Reading a nanobody interface on FlbT

A helical glutamate stands out on the bacterial flagellar biogenesis repressor FlbT: although it is charged, the starting nanobody meets it with two nonpolar side chains and a backbone hydrogen bond. Nothing here has been assayed, so every structure and every effect on binding is a model's prediction.

Target sequence: MALKISLKPNERMIIGGAVIRNGGKASEFHVENKVPILREKDILGEQDATTPCRNLYLVIQLMYIDEVNLSTYNNTYWELVKALVDAAPSMTPTLDSISECIVGGNYYQALKLTRDLIDYEEELIRHAG

Starting nanobody: QWQLVESGGGLVQAGGSLRLSCTASGFTVSDVLTGWYRQTAGNEREWVAFIVNKALIGYADSVKGRFTISRDNAKNTVYLQMNSLKPEDTAVYYCAARKMFDVNDLHWGQGTPVTVSS

Predicted structure:
Amino acid sequence: MALKISLKPNERMIIGGAVIRNGGKASEFHVENKVPILREKDILGEQDATTPCRNLYLVIQLMYIDEVNLSTYNNTYWELVKALVDAAPSMTPTLDSISECIVGGNYYQALKLTRDLIDYEEELIRHAG
Amino acid sequence: QWQLVESGGGLVQAGGSLRLSCTASGFTVSDVLTGWYRQTAGNEREWVAFIVNKALIGYADSVKGRFTISRDNAKNTVYLQMNSLKPEDTAVYYCAARKMFDVNDLHWGQGTPVTVSS
Repeated sequence: MALKISLKPNERMIIGGAVIRNGGKASEFHVENKVPILREKDILGEQDATTPCRNLYLVIQLMYIDEVNLSTYNNTYWELVKALVDAAPSMTPTLDSISECIVGGNYYQALKLTRDLIDYEEELIRHAG
Repeated sequence: QWQLVESGGGLVQAGGSLRLSCTASGFTVSDVLTGWYRQTAGNEREWVAFIVNKALIGYADSVKGRFTISRDNAKNTVYLQMNSLKPEDTAVYYCAARKMFDVNDLHWGQGTPVTVSS
């Protein structure tokens, strides 16, 4: 299925292993085959890996964009999930849903659910402080 | 220009230990994904370990429990502590680095040979 993409001026995205940055004007195009796509708002970098849930997001992001090396990241994913369940059992239902997506190869949906988990984690951290 | 310089390789008996070092210049190791790969004769380079931070580390099954990757951000250096070495670990070990999203743009060191004798 073709996917219509609209980029704002200077918006960055990851598409099919490339990191692109739009020029100074809005752009519109169709992606006619299935490739990994991350919009700027969904990209997490190394500097953002400040919490356990953000580290989970980063490993899933790597699984999504670096398909050739999936086996490299799989063990790390499950180790992070185990650590999260042990430290914050209230996250277990969401972690189960994320893991179902991972097993099914639906990495983009896994990232969306993990964003919800990051939001929940931020609430927990703010409450403890 | 990104540069990676490995050191610490050598000859060691089976069961022994070595610590490899990889000193980076031209970039900060805490800003990138860094890892170790190894290459045996007649084979492609294979992944051994990677590090993004202390909580995001991975190991190949063949070395898990025996090897430890770490880094010292002040020295801009990544380490591979190799314990309980086996003859099968004989290889040229390479340090490599890339930005997290530049999945096809690994930067490599020259490699450091490790020979494990039985």

Numbering runs sequentially along each chain and follows no antibody scheme. Residues belong to the nanobody unless assigned to FlbT or the target. Each round mutates the incumbent, the best design so far, and is judged against it.

1. In CDR2, Asn53 hydrogen-bonds to target Asn55, Leu56 rests on target Leu58 and Val59, and Ile57 makes a backbone hydrogen bond with target Thr76. Is Asn53Asp + Leu56Ile + Ile57Pro something I'd regret ordering? Probably; predicted binding gets far worse. The model cannot place the variant reliably. Proline restricts the backbone and lacks an amide hydrogen, so it may disrupt the bond to target Thr76, though any of these mutations could be responsible.

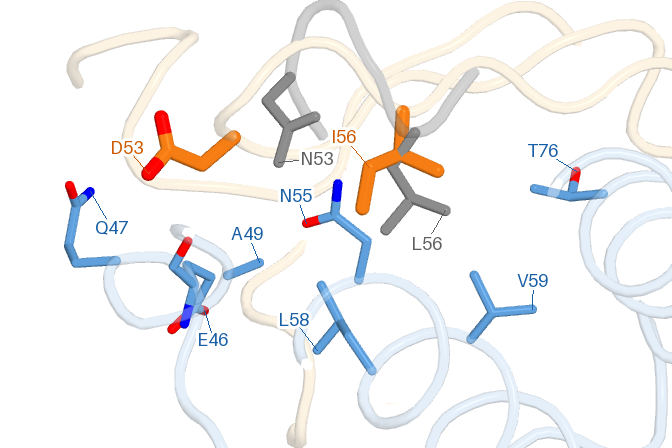
Leu56Ile and Asn53Asp near target Asn55, Leu58 and Val59, with old side chains gray, new ones orange and target residues blue. Each close-up shows one of several predicted models, with close polar atoms joined by dashes; only those that persist from model to model count as bonds in the text.

2. Leu56 covers target Leu58 and Val59, while Met100 in CDR3 lies against target Glu46, Leu58 and Leu62. Does Leu56Trp + Met100Arg improve predicted binding, or is it a liability? It's a serious liability. No dependable complex emerges. Tryptophan may crowd the helix, and arginine would bring a charge close to the target's leucines.

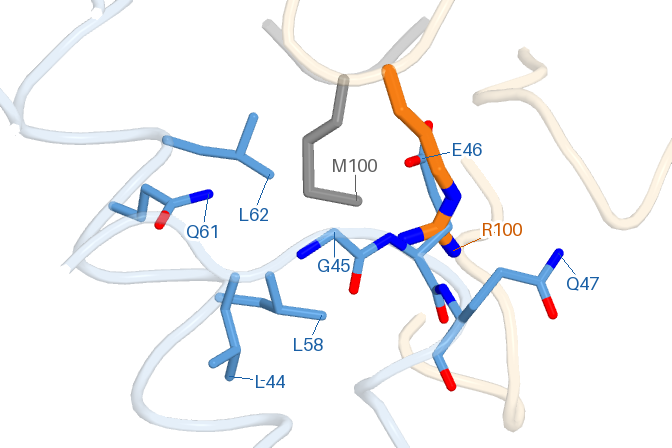
Met100Arg, overlaid on the earlier pose, beside target Glu46, Leu58 and Leu62.

3. Val52 in CDR2 touches target Glu46, Leu56 meets target Leu58 and Val59, and Phe101 in CDR3 sits among target Ile14, Val19 and Ile43. Does Val52Met + Leu56Tyr + Phe101Ile improve modelled binding? No, it makes it much worse. The new contacts are uncertain, but larger side chains at 52 and 56 could hold CDR2 away from the surface.

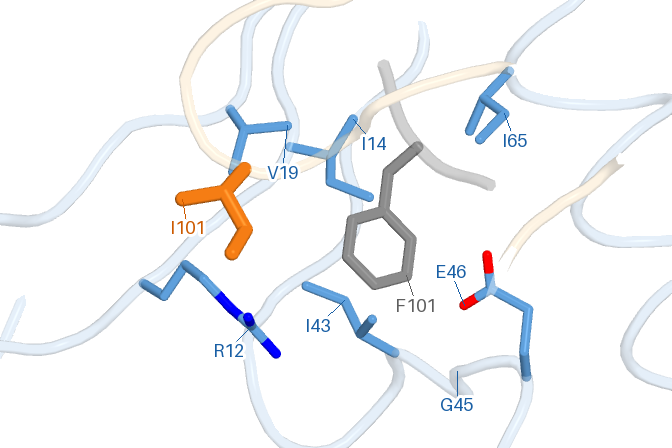
Phe101Ile, overlaid on the earlier pose, among target Ile14, Val19 and Ile43.

4. Val32 in CDR1 grazes target Glu46, Asn53 bonds to target Asn55, and Asp102 in CDR3 brushes target Val19. True or false: Val32Leu + Asn53Gly + Asp102Gly strengthens predicted binding. False; it gets far weaker. Positions 32 and 102 stay marginal, while Gly53 loses the hydrogen bond. Ile57's backbone bond to target Thr76 also goes, and Phe101 replaces Val103 against target Ile65. Removing a polar anchor while adding flexible glycines plausibly loosens the loops.

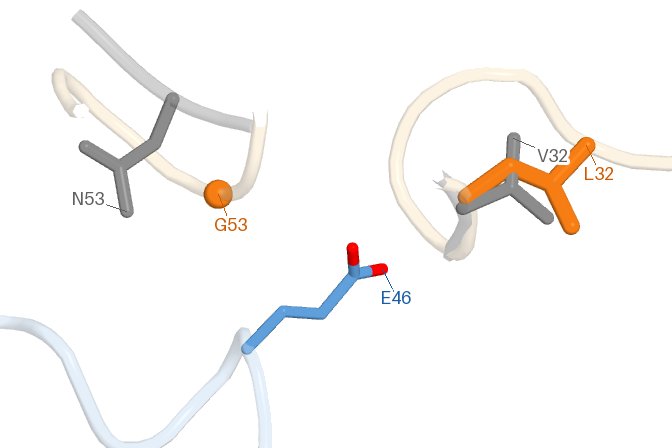
Asn53Gly and Val32Leu near target Glu46, with the old binder overlaid on the new pose.

5. Asp31 in CDR1 hydrogen-bonds to target Gln47, Val32 skims target Glu46, and Phe50 in CDR2 spans target Thr72, Tyr73 and Thr76. Would I regret ordering Asp31Lys + Val32Tyr + Phe50Val? Probably; computed binding falls sharply. The variant finds no convincing placement. Lysine cannot accept a hydrogen bond as aspartate does, and valine is probably too short to cover the ring's footprint.

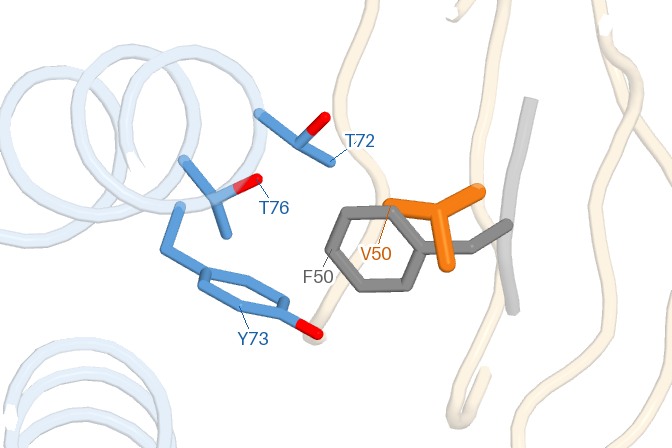
Phe50Val facing target Thr72, Tyr73 and Thr76.

6. Phe50 lies across target Thr72, Tyr73 and Thr76, and Val103 in CDR3 meets target Ile65 and Asp66. Does Phe50Met + Val103Ile improve expected binding, or is it a liability? It's a liability. Met50 no longer reaches target Thr76, while Ile103 adds target Gly17. Leu33 leaves target Leu62, and Phe101 trades target Val19 for target Gln61 and Ile65. A flexible chain may support this helix less well than a flat ring, though neither mutation is tested alone.

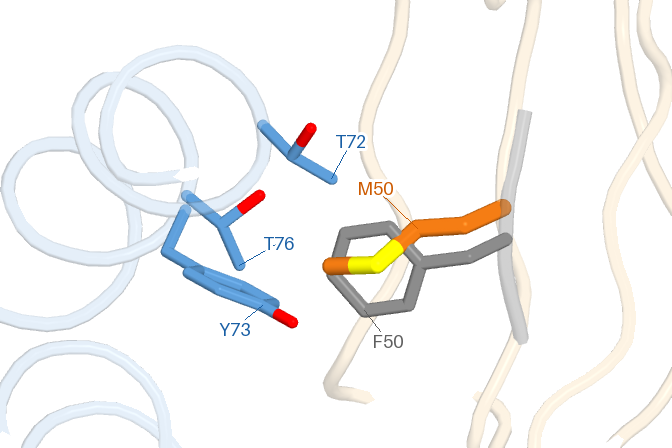
Phe50Met beside target Thr72, Tyr73 and Thr76.

7. Asn53 bonds to target Asn55, while Leu56 and Met100 both lean on target Leu58. Does Asn53Tyr + Leu56His + Met100Trp improve predicted binding? No, it makes it far worse. There is no trustworthy structure to inspect. Rigid rings may simply not fit where smaller or more pliable side chains follow the helix.

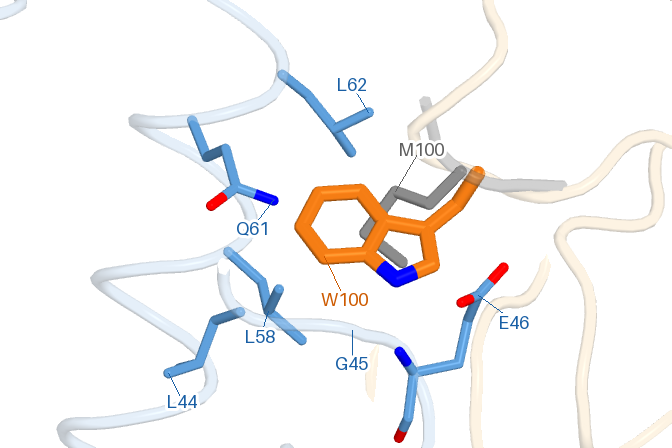
Met100Trp, overlaid on the earlier pose, near target Glu46, Leu58 and Leu62.

8. Leu33 in CDR1 contacts target Leu62, and Asp102 only just reaches target Val19. True or false: Leu33His + Asp102Asn strengthens modelled binding. True, it improves, and this variant becomes the incumbent. His33 hydrogen-bonds to target Tyr73, while Asn102 remains peripheral. Phe101 shifts from target Val19 toward target Gln61 and Ile65, and Met100 releases target Leu58. The gain could come from the new bond, the removal of a negative charge, or both.

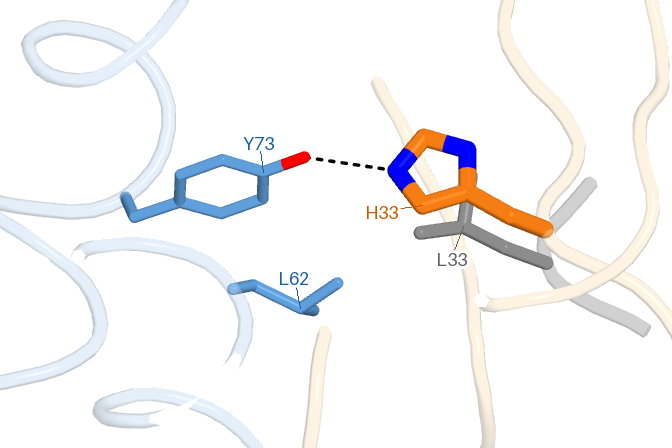
Leu33His with target Leu62 and Tyr73.

9. In CDR3, Lys99 has no lasting partner, Phe101 nestles among target Ile14, Ile43, Leu58, Gln61 and Ile65, and Asn104 grazes target Gly17. Is Lys99Asp + Phe101Leu + Asn104Gly an order I'd regret? Probably; predicted binding is much poorer. The complex is too uncertain to interpret. An aspartate may be unwelcome at a site containing target Glu46 and Asp66, and glycine could slacken the loop.

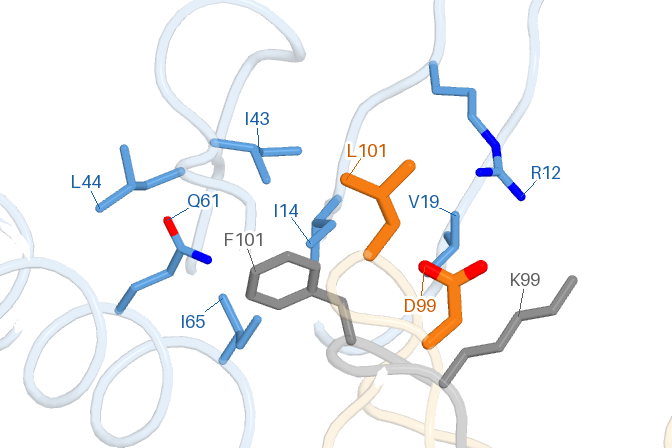
Phe101Leu and Lys99Asp near target Ile14, Ile43 and Ile65.

10. Leu56 now touches target Leu58, Val59 and Thr76, Phe101 occupies the patch around target Ile14 and Ile43, and Asn104 skims target Gly17. Does Leu56Gly + Phe101Leu + Asn104Thr improve computed binding, or is it a liability? It's a major liability. The model settles on no clear arrangement. Stripping away the side chain at 56 is a plausible cause, although the CDR3 mutations may contribute.

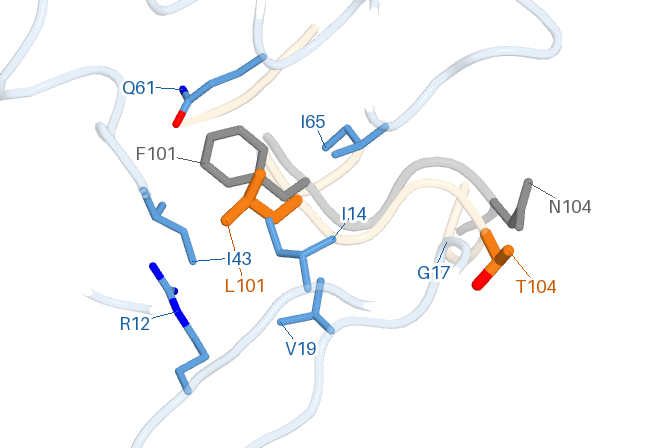
Phe101Leu and Asn104Thr, overlaid on the earlier pose, near target Ile14, Gly17 and Ile43.

11. Ala55 in CDR2 abuts target Asn55, Leu56 covers target Leu58, Val59 and Thr76, and Val103 meets target Ile65 and Asp66. Does Ala55Met + Leu56Phe + Val103Asn improve predicted binding? No, it weakens it greatly. No reliable contacts can be read. Added bulk may crowd CDR2, and a polar amide seems a poor partner for target Ile65.

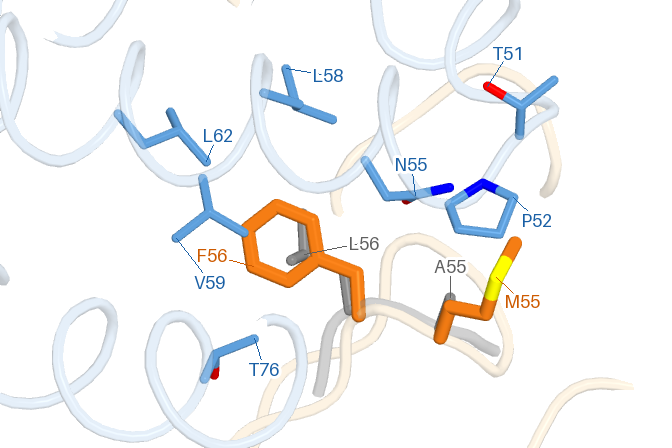
Leu56Phe and Ala55Met beside target Asn55, Leu58 and Val59.

12. Ala55 touches target Asn55, and Asn102 brushes target Val19. Arg98 in CDR3 forms a salt bridge with target Asp66 and a hydrogen bond with target Tyr73. True or false: Ala55Ser + Arg98Leu + Asn102Phe strengthens expected binding. False; it becomes far weaker. The binding geometry is unresolved. Leucine can make neither of arginine's polar interactions, which makes position 98 the leading suspect without proving the case.

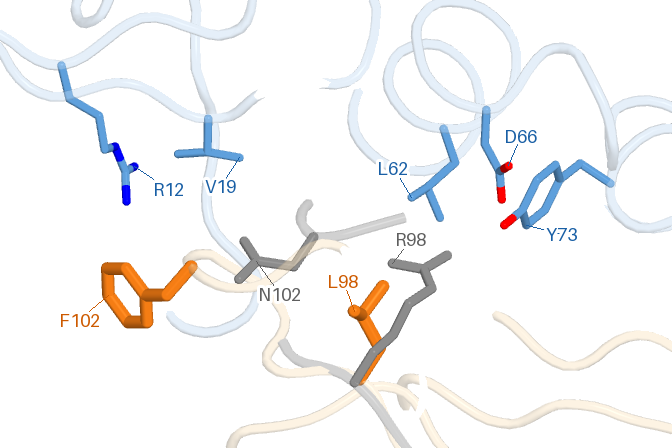
Arg98Leu and Asn102Phe, overlaid on the earlier pose, with target Val19, Asp66 and Tyr73.

13. Ile57 has its backbone bond with target Thr76, and Val103 rests against target Ile65 and Asp66. Would I regret ordering Ile57Ser + Val103Lys? Probably; modelled binding drops steeply. The nanobody cannot be positioned with confidence. Lysine could in principle pair with target Asp66, but may be too long for this spot, while serine loses branching that may steady the backbone.

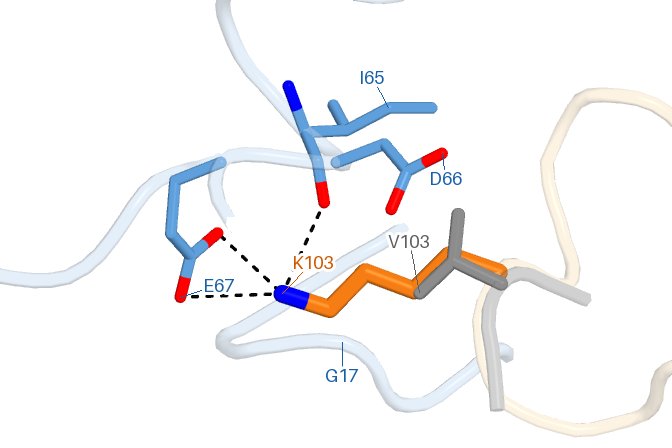
Val103Lys near target Gly17, Ile65, Asp66 and Glu67.

14. Lys54 in CDR2 makes no persistent contact, Met100 lies on target Glu46 and Leu62, and Phe101 contacts target Ile14, Ile43, Leu58, Gln61 and Ile65. Does Lys54Pro + Met100Val + Phe101Thr improve predicted binding, or is it a liability? It improves it, and all three mutations carry forward. Val100 fits against target Gly45, Glu46, Leu58 and Leu62, with a backbone bond to the glutamate. Thr101 keeps target Ile43, and Pro54 stays clear of FlbT. His33 gains a backbone bond to target Glu46, Val52 touches that residue again, and Phe50 regains target Thr76. Smaller CDR3 side chains may let the nanobody seat more closely, and proline may stiffen CDR2.

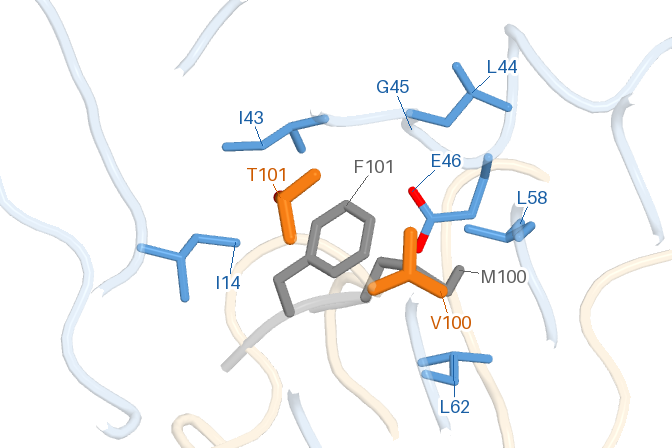
Phe101Thr and Met100Val among target Ile43, Glu46, Leu58 and Leu62.

15. Ile57 retains its backbone bond with target Thr76, Val103 meets target Ile65 and Asp66, and Asn104 now hydrogen-bonds to the backbone of target Gly17. Does Ile57Asp + Val103Leu + Asn104Ile improve computed binding? No, it makes it much worse. The model offers no credible complex. Isoleucine cannot keep asparagine's side-chain bond, and aspartate at 57 may be repelled by target Glu79.

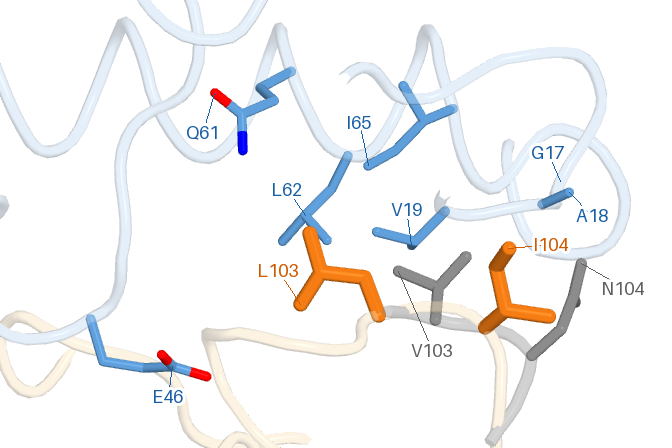
Val103Leu and Asn104Ile, overlaid on the earlier pose, near target Gly17, Val19 and Ile65.

16. His33 touches target Leu62 and bonds with target Glu46 and Tyr73. Val52 leans on target Glu46, and Ile57 has its backbone bond with target Thr76. True or false: His33Leu + Val52Ile + Ile57Thr strengthens predicted binding. True, it improves, giving a new incumbent. Leu33 keeps only target Leu62, Ile52 extends to target Leu58, and Thr57 preserves the backbone bond. Ser30 and Asn53 gain bonds with target Gln47 and Ala49, respectively. Leu56 exchanges target Val59 for target Asn55, Val100 leaves target Gly45, and Thr101 leaves target Ile43. Fuller packing at 52 may outweigh the loss of histidine's bonds, which appear dispensable here.

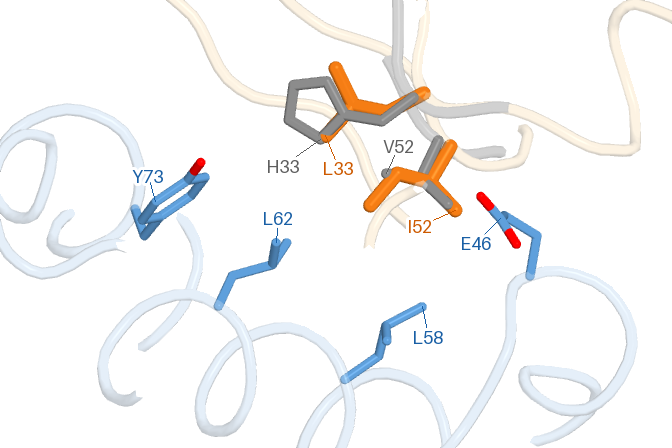
His33Leu and Val52Ile with target Glu46, Leu58, Leu62 and Tyr73.

17. Ile52 sits against target Glu46 and Leu58, while Asn53 bonds to target Asn55 and the backbone of target Ala49. Is Ile52Gln + Asn53Ser something I'd regret ordering? Probably; predicted binding gets far worse. The nanobody shifts, with Gln52 retaining only target Leu58 and Ser53 finding no stable partner. Ser30 and Asp31 lose target Gln47, and Thr101 loses a contact with target Ile14. As with glycine in round 4, shortening position 53 probably removes an anchor, though glutamine may share the blame.

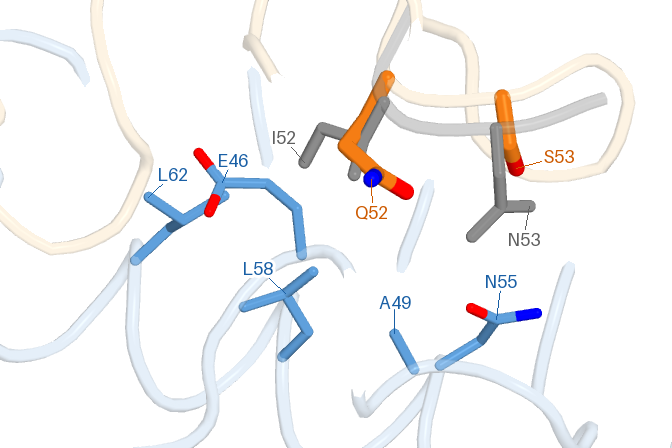
Ile52Gln and Asn53Ser near target Glu46, Ala49, Asn55 and Leu58.

The best design is the incumbent from round 16, which is predicted to bind far better than the start and has a confidently modelled interface. It carries Val52Ile + Lys54Pro + Ile57Thr + Met100Val + Phe101Thr + Asp102Asn, with position 33 back at leucine.

Final nanobody: QWQLVESGGGLVQAGGSLRLSCTASGFTVSDVLTGWYRQTAGNEREWVAFIINPALTGYADSVKGRFTISRDNAKNTVYLQMNSLKPEDTAVYYCAARKVTNVNDLHWGQGTPVTVSS

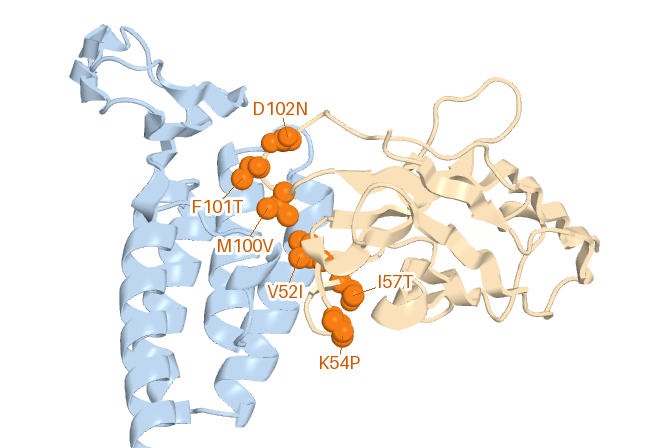
The whole final complex, with FlbT pale blue, the nanobody pale orange and side chains that differ from the start as orange spheres.

For this target, the predictions favor compact nonpolar packing surrounded by polar anchors. Ile52, Leu56 and Val100 gather around target Leu58, Leu33 covers target Leu62, and Val103 meets target Ile65. The rings of framework Trp47 and Phe50 cover the helix at target Thr72. Position 101 can be as small as threonine, at least alongside Val100 and Pro54, and position 57 does well with β-branched isoleucine or threonine.

The favored polar contacts run from Ser30 and Asp31 to target Gln47, from Asn53 to target Ala49 and Asn55, and from Asp61 to target Asn75. Positive side chains answer the target's acids: Lys64, Arg98 and Lys99 pair with target Glu79, Asp66 and Glu46, respectively.

The predictions disfavor variants that replace Phe50, Asn53, Leu56 or Arg98, put arginine or tryptophan at 100, or make 103 larger or polar. Each of those mutations comes with others, so these cautions apply most firmly to the combinations tried.